# Reading a nanobody interface on UPF0235 protein GX298_08445

The target is GX298_08445, a UPF0235 protein from Planctomycetota, and the binder is a nanobody (VHH).

Target sequence: MSKRADKTADTSEVSPVPFARFTVKVVPGSSRTQCCGVHDGMMRIRLAAPPEKGKANKALIAYLAGLLSVKKNAVRILSGQAAPIKQIVVEGLDDATVTACLDRATS

Starting nanobody: EVQLVESGGGQVETGGSLRLSCQASGSVSSILLTAWFRQRPGKEREFVATIYNVDDKTTYGSSVKGRFTISRDNAKSTVYLQMNSLKPEDTAVYYCYADLIRSKSWGQGTQVTVSS

Modelled complex:
């Protein structure tokens, strides 16, 4: 259920949507990719990727897809292609499921 | 902040067509996706269709796939829902939804009534 108690109170009983949307902040990383925890509403991900443009985004998508057990084409960057803060959608999962998976990966 | 106004609802016979419009105003450049939901009598609000601003990719609920088409006109800041082959089960209040970086916005809804 629910996205969480936000300002859309008169729509709080919306059926599960077929996607989850969350914010990632890509931070300077070491030689391996890992989830570093949520800060300020953003999942921080240390990303081990080549410096070439586009390869970092592909690595991020592949990492998230593997972590969430979805196909790569179910993970999409909606905004922030060239920025460290990126808006992500994952089709086929809801917000609660993604939150739980990301939290487990952080510990 | 984004405000959404739906229009185009009405009464139509089974097998008919309607086109709904959702016009956005305010911080429209911050919209990541726009979607349609509906609330049938006595039911929870359910997903109908979505369109992503980044590439206009679309997805549909299983009960409407093949009959409904979502599309976007950026010049008018408007998203459409073309509803074909309408059935009595499509009778509902249809709501426009926009997901932004830090907020979500809902329209007030437009009634669609499909008679036998």
């Amino acid at each position: 259920m629910s996205k969480r108690a936000d300002k859309t109170a008169d729509t709080s009983e919306v059926s599960p949507v077929p996607f989850a949307r969350f914010t990632v902040k890509v931070v300077p990383g070491s030689s391996r990719t890992q989830c570093c925890g949520v800060h300020d509403g953003m999942m921080r991900i240390r990303l081990a990727a080549p410096p070439e443009k586009g390869k970092a985004n592909k690595a991020l998508i592949a990492y998230l897809a593997g972590l969430l057990s979805v196909k790569k084409n179910a993970v999409r960057i909606l905004s922030g292609q060239a920025a460290p803060i990126k808006q992500i959608v994952v089709e086929g999962l809801d917000d609660a499921t993604v939150t739980a998976c990301l939290d487990r990966a952080t510990s | 902040e984004v405000q959404l106004v739906e229009s185009g609802g009405g009464q139509v016979e089974t097998g008919g067509s309607l086109r709904l419009s959702c016009q956005a105003s305010g911080s429209v450049s911050s919209i990541l996706l726009t979607a349609w939901f509906r609330q049938r009598p006595g039911k929870e609000r359910e997903f109908v269709a979505t369109i992503y601003n980044v590439d206009d990719k679309t997805t549909y609920g299983s009960s409407v796939k093949g009959r409904f088409t979502i599309s976007r006109d950026n010049a008018k800041s408007t998203v459409y829902l073309q509803m074909n082959s309408l059935k009595p089960e499509d009778t509902a209040v249809y709501y426009c939804y926009a997901d932004l970086i830090r907020s979500k916005s809902w329209g007030q809804g437009t009634q669609v009534t499909v008679s036998s």

The site centers on target strand residues F19, R21, R76, L78, Q87, V89 and E91, with loop residues such as V17 and P18 and the helical D95 also taking part. Numbering is sequential along each chain, not by an antibody scheme. All structures are computed, and every outcome comes from comparing predicted interfaces, not from measurement. Each step mutates the running best, initially the starting nanobody.

## Step 1: L32Y

Problem: What does L32Y, an aromatic ring in CDR1, do?

Solution: It brings a large predicted loss. Leucine lies against target R21, L78 and Q87, whereas the tyrosine variant cannot be placed reliably. The ring may be too bulky here.

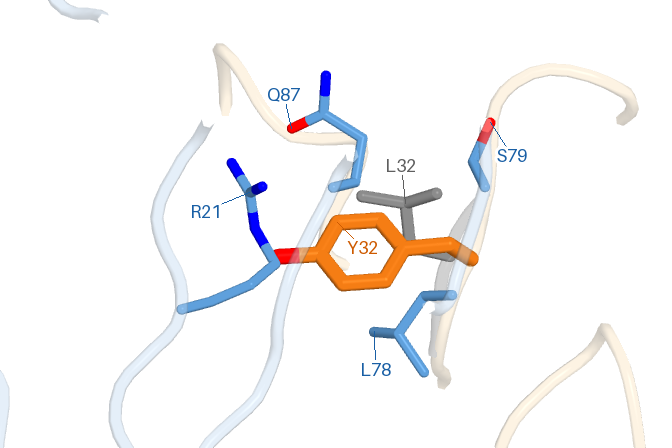
L32Y laid onto the earlier pose near target R21, L78 and Q87, with the old side chain gray, the new orange and target residues blue. Dashes in these pictures mark polar contacts in a single prediction; the description keeps to bonds found in a majority of the models.

## Step 2: T59W

Problem: How does T59W fare in CDR2?

Solution: It ranks better and becomes the running best. Threonine only grazes target E91, while tryptophan rests against P18, F19 and E91. Its broad ring probably covers nonpolar surface that threonine cannot reach.

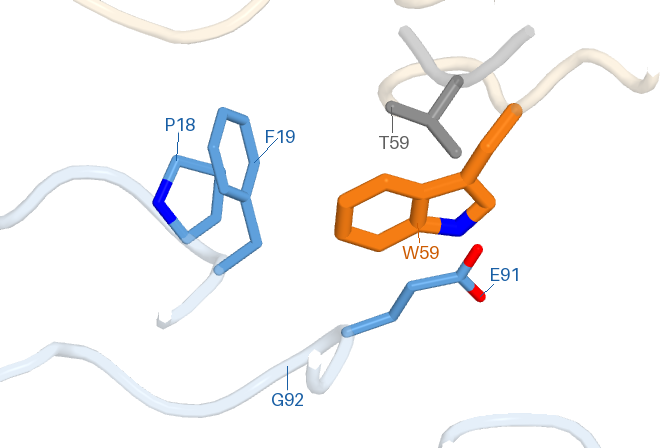
T59W with target P18, F19 and E91.

## Step 3: N53T/K57Y/L100A

Problem: What follows from N53T/K57Y/L100A, spanning CDR2 and CDR3?

Solution: The calculation favors the trio, which is carried forward. Position 53 has no stable contact either way, and A100 keeps leucine's backbone hydrogen bond to target R21. Tyrosine replaces lysine against target R76, plausibly relieving repulsion, although binder K104 now sits near the like-charged R21. No single mutation can take the credit.

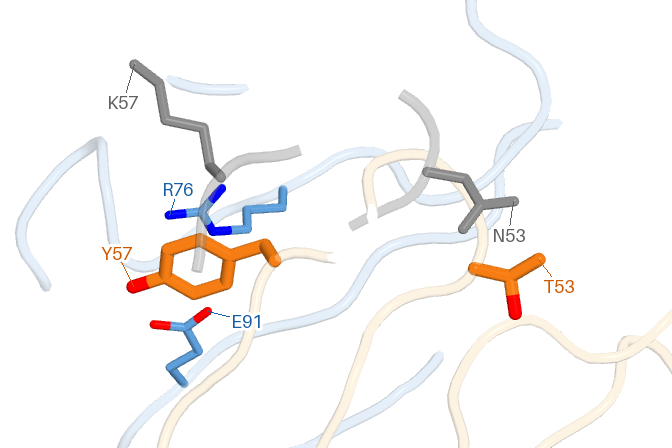
K57Y and N53T with target R76 and E91.

## Step 4: L33I

Problem: Does L33I, which only moves a branch in a CDR1 side chain, matter?

Solution: It is predicted to boost binding and joins the running best. Leucine touches only target F19; isoleucine also reaches R21, L78 and V89, suggesting a closer fit. Elsewhere, binder K104 trades its proximity to R21 for a salt bridge with target D95, and binder F47 loses contact with F19.

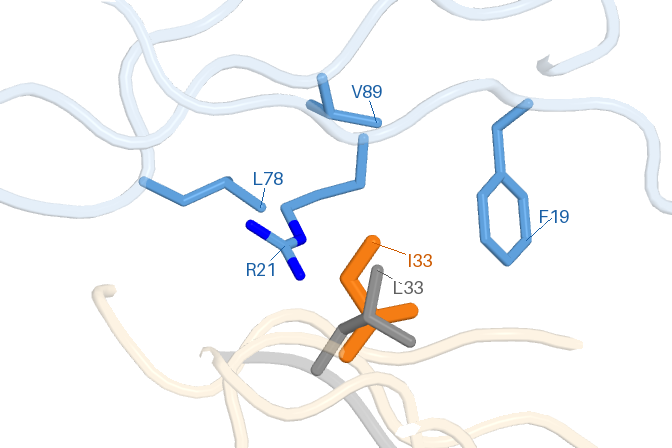
L33I with target F19, R21, L78 and V89.

## Step 5: L32H/Y52W/Y57R

Problem: How does L32H/Y52W/Y57R, in CDR1 and CDR2, compare?

Solution: It ranks far worse, with no dependable binding geometry. The mutations replace L32 against target R21, L78 and Q87, enlarge the ring that hydrogen-bonds to target E91, and put a positive charge where Y57 meets target R76. Any of them could contribute.

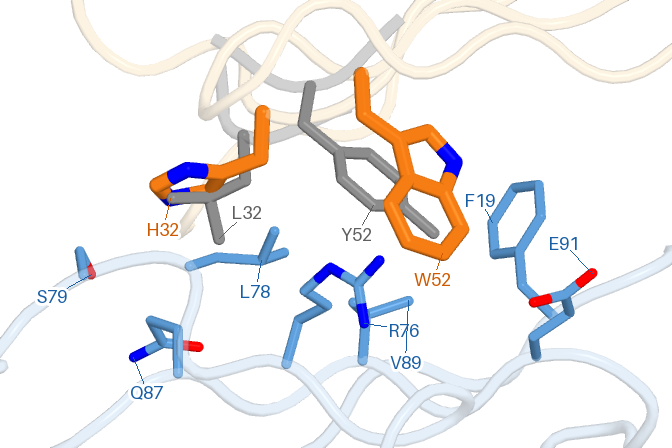
Y52W and L32H with target residues including R76, L78, Q87 and E91.

## Step 6: L32S

Problem: What about L32S, a small polar residue in CDR1?

Solution: This variant is predicted to bind much more weakly. Serine keeps target L78 but loses R21 and Q87. Together with step 1, this suggests that the position needs a medium-sized aliphatic side chain.

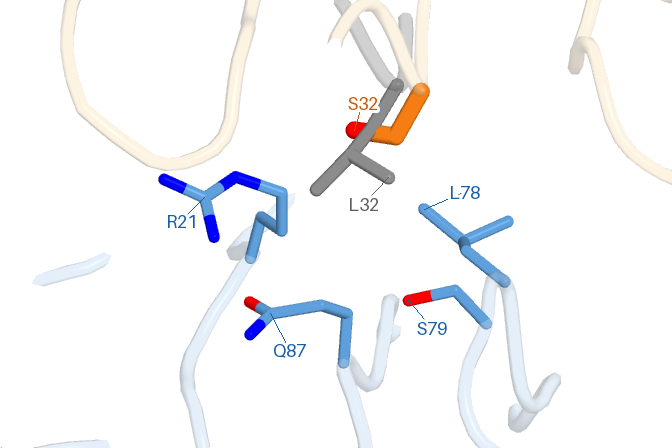
L32S with target R21, L78 and Q87.

## Step 7: D99K

Problem: What happens when D99K reverses a charge in CDR3?

Solution: The calculation strongly disfavors it. Aspartate forms a salt bridge with target R21, while lysine leaves the complex without a trustworthy model. Exchanging attraction for repulsion is the likely cause.

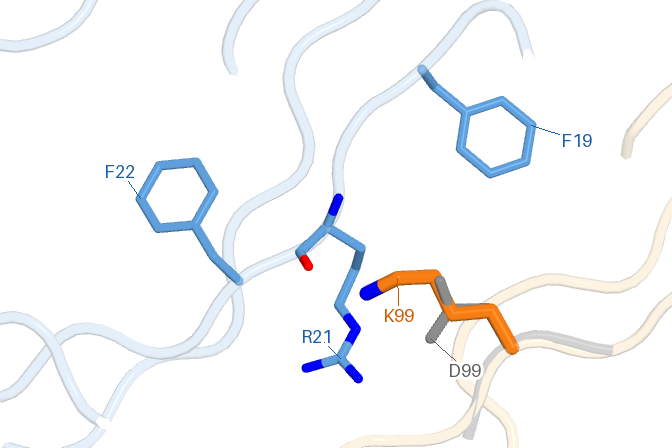
D99K laid onto the earlier pose near target F19, R21 and F22.

## Step 8: I33L/I101L/S105E

Problem: Where does I33L/I101L/S105E, in CDR1 and CDR3, rank?

Solution: It ranks worse. L33 again touches only target F19. L101 keeps target Q87 but loses the backbone hydrogen bond to R21, and position 105 has no lasting contact either way. Step 4 suggests that the reversal at 33 explains at least part of the loss.

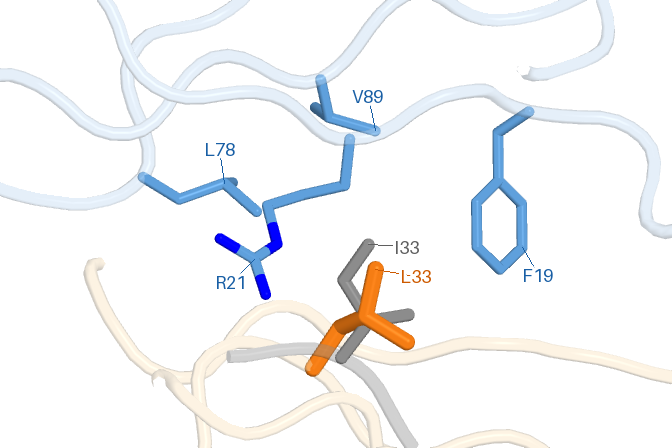
I33L with target F19, R21, L78 and V89.

## Step 9: I33A/T50I/Y57W

Problem: What comes of I33A/T50I/Y57W, shrinking a CDR1 residue and enlarging two in CDR2?

Solution: The predicted loss is large, and the binder's placement becomes uncertain. Beforehand, I33 meets target F19, R21, L78 and V89, T50 brushes F19, and Y57 lies against R76. Alanine may leave a cavity, but crowding by the other two is also possible.

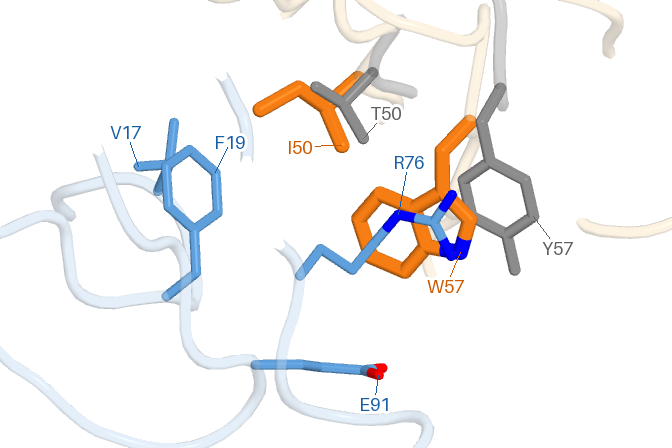
Y57W and T50I with target V17, F19, R76 and E91.

## Step 10: Y52M

Problem: How does Y52M, a flexible chain for a CDR2 ring, fare?

Solution: It is predicted to diminish binding sharply. Methionine retains target L78 and V89 but gives up R76 and the hydrogen bond to E91. Binder W59 also loses target P18, and backbone hydrogen bonds from binder R45 to target S15 and from I101 to R21 disappear. Nonpolar contact alone seems insufficient.

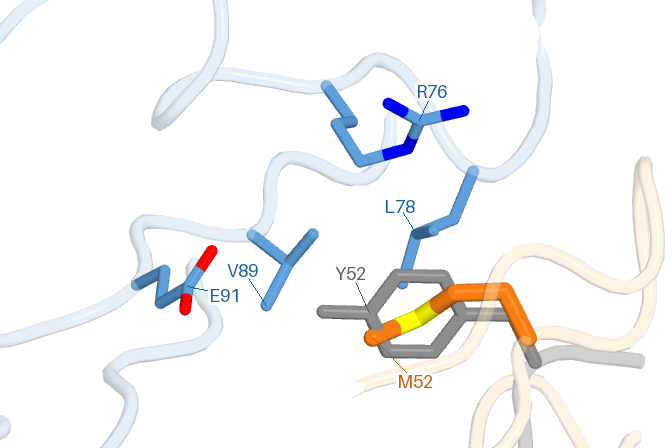
Y52M with target R76, L78, V89 and E91.

## Step 11: S105L

Problem: What does S105L do at the end of CDR3?

Solution: The ranking is essentially unchanged, and S105 stays. Neither side chain holds a contact with the target. Backbone hydrogen bonds from binder R45 to target S15 and from A100 to R21 drop out without evident cost.

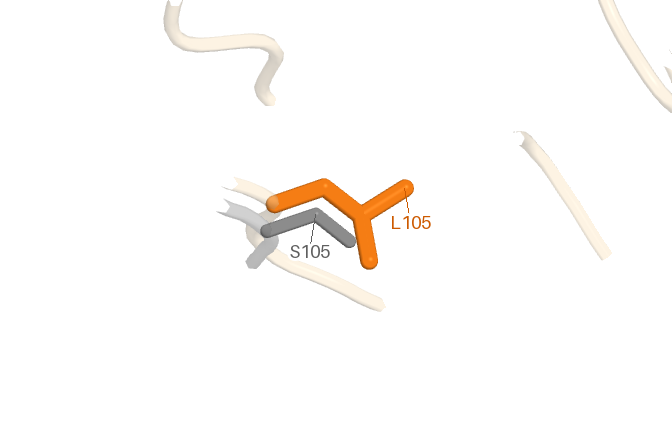
S105L, with no target residue close enough to draw.

## Step 12: I33Q

Problem: What is the effect of I33Q, an amide in CDR1?

Solution: It is heavily disfavored by the calculation. Isoleucine nestles among target F19, R21, L78 and V89, but glutamine yields no credible arrangement. Burying a polar group on this largely hydrophobic patch is probably costly.

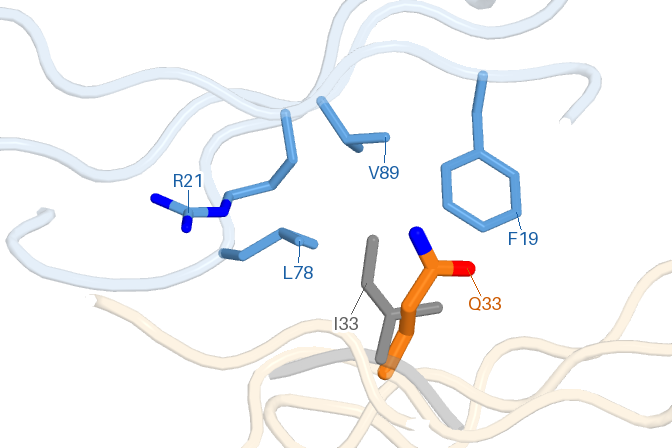
I33Q laid onto the earlier pose near target F19, R21, L78 and V89.

## Step 13: Y52F

Problem: How much does Y52F, removing one hydroxyl from CDR2, change?

Solution: The variant ranks far worse. The ring still meets target R76, L78 and V89, but the hydrogen bond to E91 is gone. Binder I33 loses target R21 and V89, and F37 loses P18, although Y97 gains V17. The hydroxyl may help seat the whole interface.

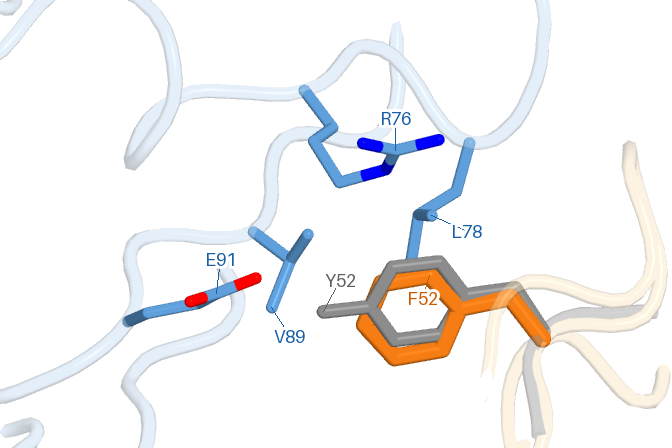
Y52F with target R76, L78, V89 and E91.

## Step 14: Y52Q/A100S/K104W

Problem: What does Y52Q/A100S/K104W do across CDR2 and CDR3?

Solution: Much weaker binding is predicted, with no well-defined complex. The mutations remove the Y52 ring, alter a residue whose backbone bonds to target R21, and delete the charge paired with target D95. Steps 10 and 13 make position 52 a suspect without isolating it here.

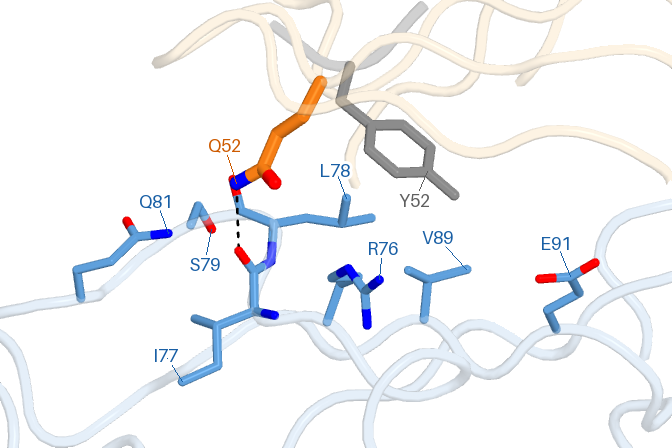
Y52Q with target residues including R76, L78, V89 and E91.

## Step 15: Y57F

Problem: What happens when Y57F removes a different CDR2 hydroxyl?

Solution: The calculation is indifferent, so Y57 remains. Both rings lie against target R76, as aromatic faces often do with arginine. This hydroxyl appears dispensable.

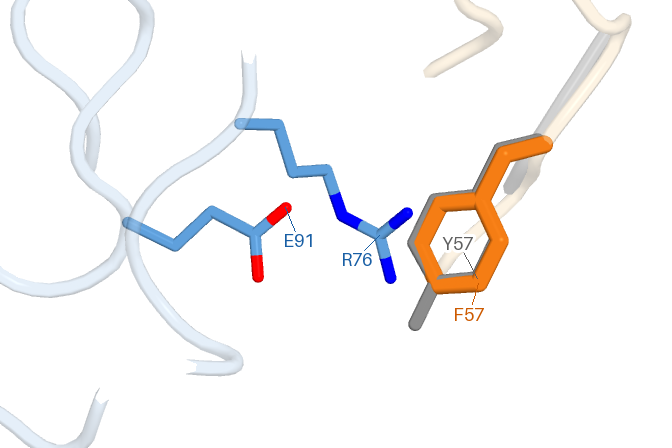
Y57F with target R76 and E91.

## Step 16: D99Y

Problem: How does D99Y, a neutral ring in CDR3, compare?

Solution: A large predicted loss results. Tyrosine touches target F19 and R21 and hydrogen-bonds to the R21 backbone, and binder W59 gains a hydrogen bond to target E91. However, the salt bridge vanishes and binder I33 loses R21. The new contacts apparently cannot replace the charge pair.

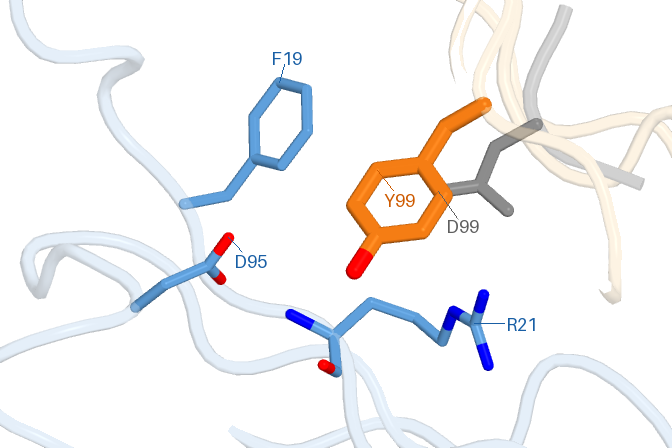
D99Y with target F19, R21 and D95.

## Step 17: Y52S

Problem: What about Y52S, a hydroxyl without the ring in CDR2?

Solution: It is predicted to diminish binding greatly. Serine only skims target R76 and L78, losing V89 and the bond to E91. Binder Y57 picks up an E91 hydrogen bond and T50 settles against target F19, but L32 loses L78 and Y97 loses F19. Position 52 seems to need both ring and hydroxyl.

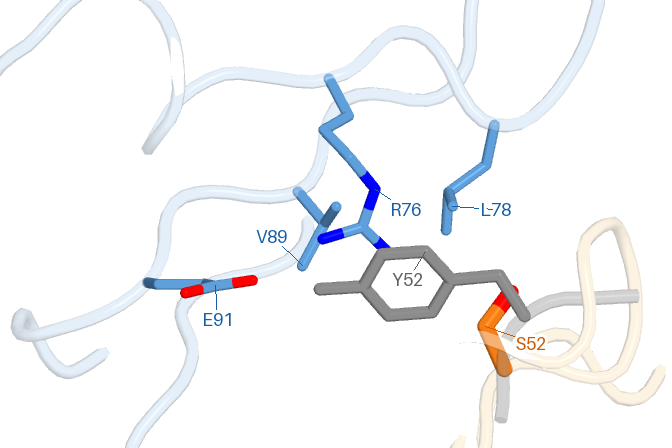
Y52S with target R76, L78, V89 and E91.

## Step 18: D99E

Problem: What does D99E, a longer acid in CDR3, do?

Solution: It ranks about level, and D99 is retained. Glutamate keeps the salt bridge to target R21 while its packing shifts to F19. Alongside steps 7 and 16, this suggests that charge matters more than exact length.

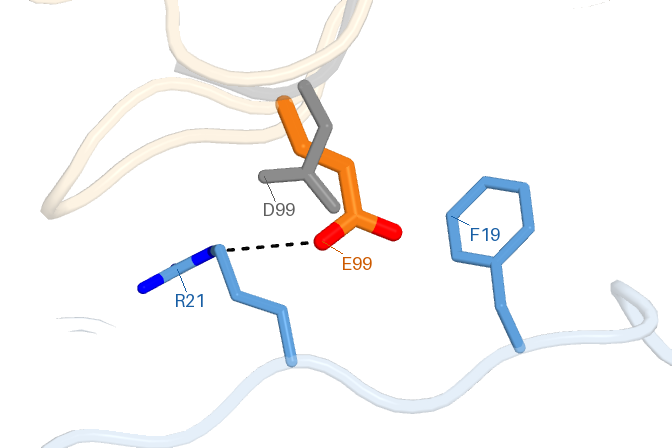
D99E with target F19 and R21.

## Step 19: I101V

Problem: How does I101V, trimming a carbon from CDR3, fare?

Solution: Predicted binding hardly changes, and I101 stays. Valine loses target Q87 but preserves the backbone hydrogen bond to R21, so the Q87 contact appears minor.

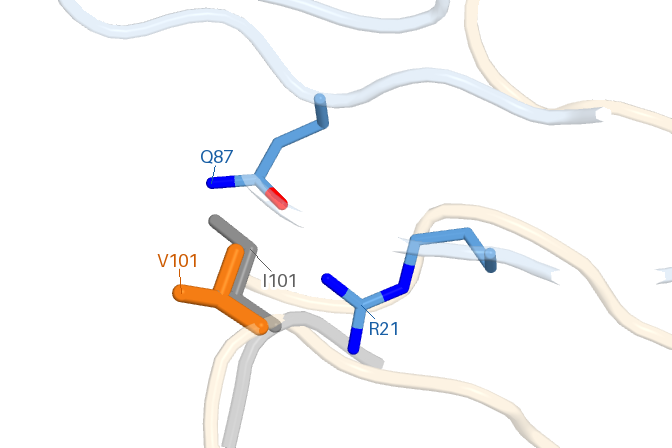
I101V with target R21 and Q87.

## The resulting design

The overall best comes from step 4 and carries L33I/N53T/K57Y/T59W/L100A. It ranks far better than the start, with a confidently predicted interface.

Final nanobody: EVQLVESGGGQVETGGSLRLSCQASGSVSSILITAWFRQRPGKEREFVATIYTVDDYTWYGSSVKGRFTISRDNAKSTVYLQMNSLKPEDTAVYYCYADAIRSKSWGQGTQVTVSS

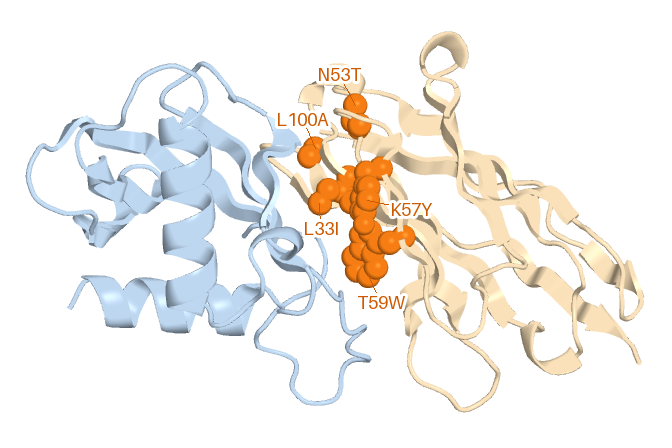
The final complex, with the target pale blue, the binder pale orange and side chains that differ from the start as orange spheres.

## What this target wants

The predictions favor closely fitted aliphatic residues in CDR1: leucine at binder position 32 against target R21, L78 and Q87, and isoleucine at 33 against F19, R21, L78 and V89. In CDR2 they favor tyrosine at 52, whose ring covers target R76, L78 and V89 while its hydroxyl bonds to E91, and tryptophan at 59 over P18 and F19. Either tyrosine or phenylalanine suits 57, beside target R76.

In CDR3 they favor an acid at 99 to pair with target R21, which the backbone at 100 and 101 also holds. Valine is tolerated at 101 and leucine at 105. The calculation argues against tyrosine or serine at 32, a polar residue at 33, giving up the ring or hydroxyl at 52, and removing the negative charge at 99.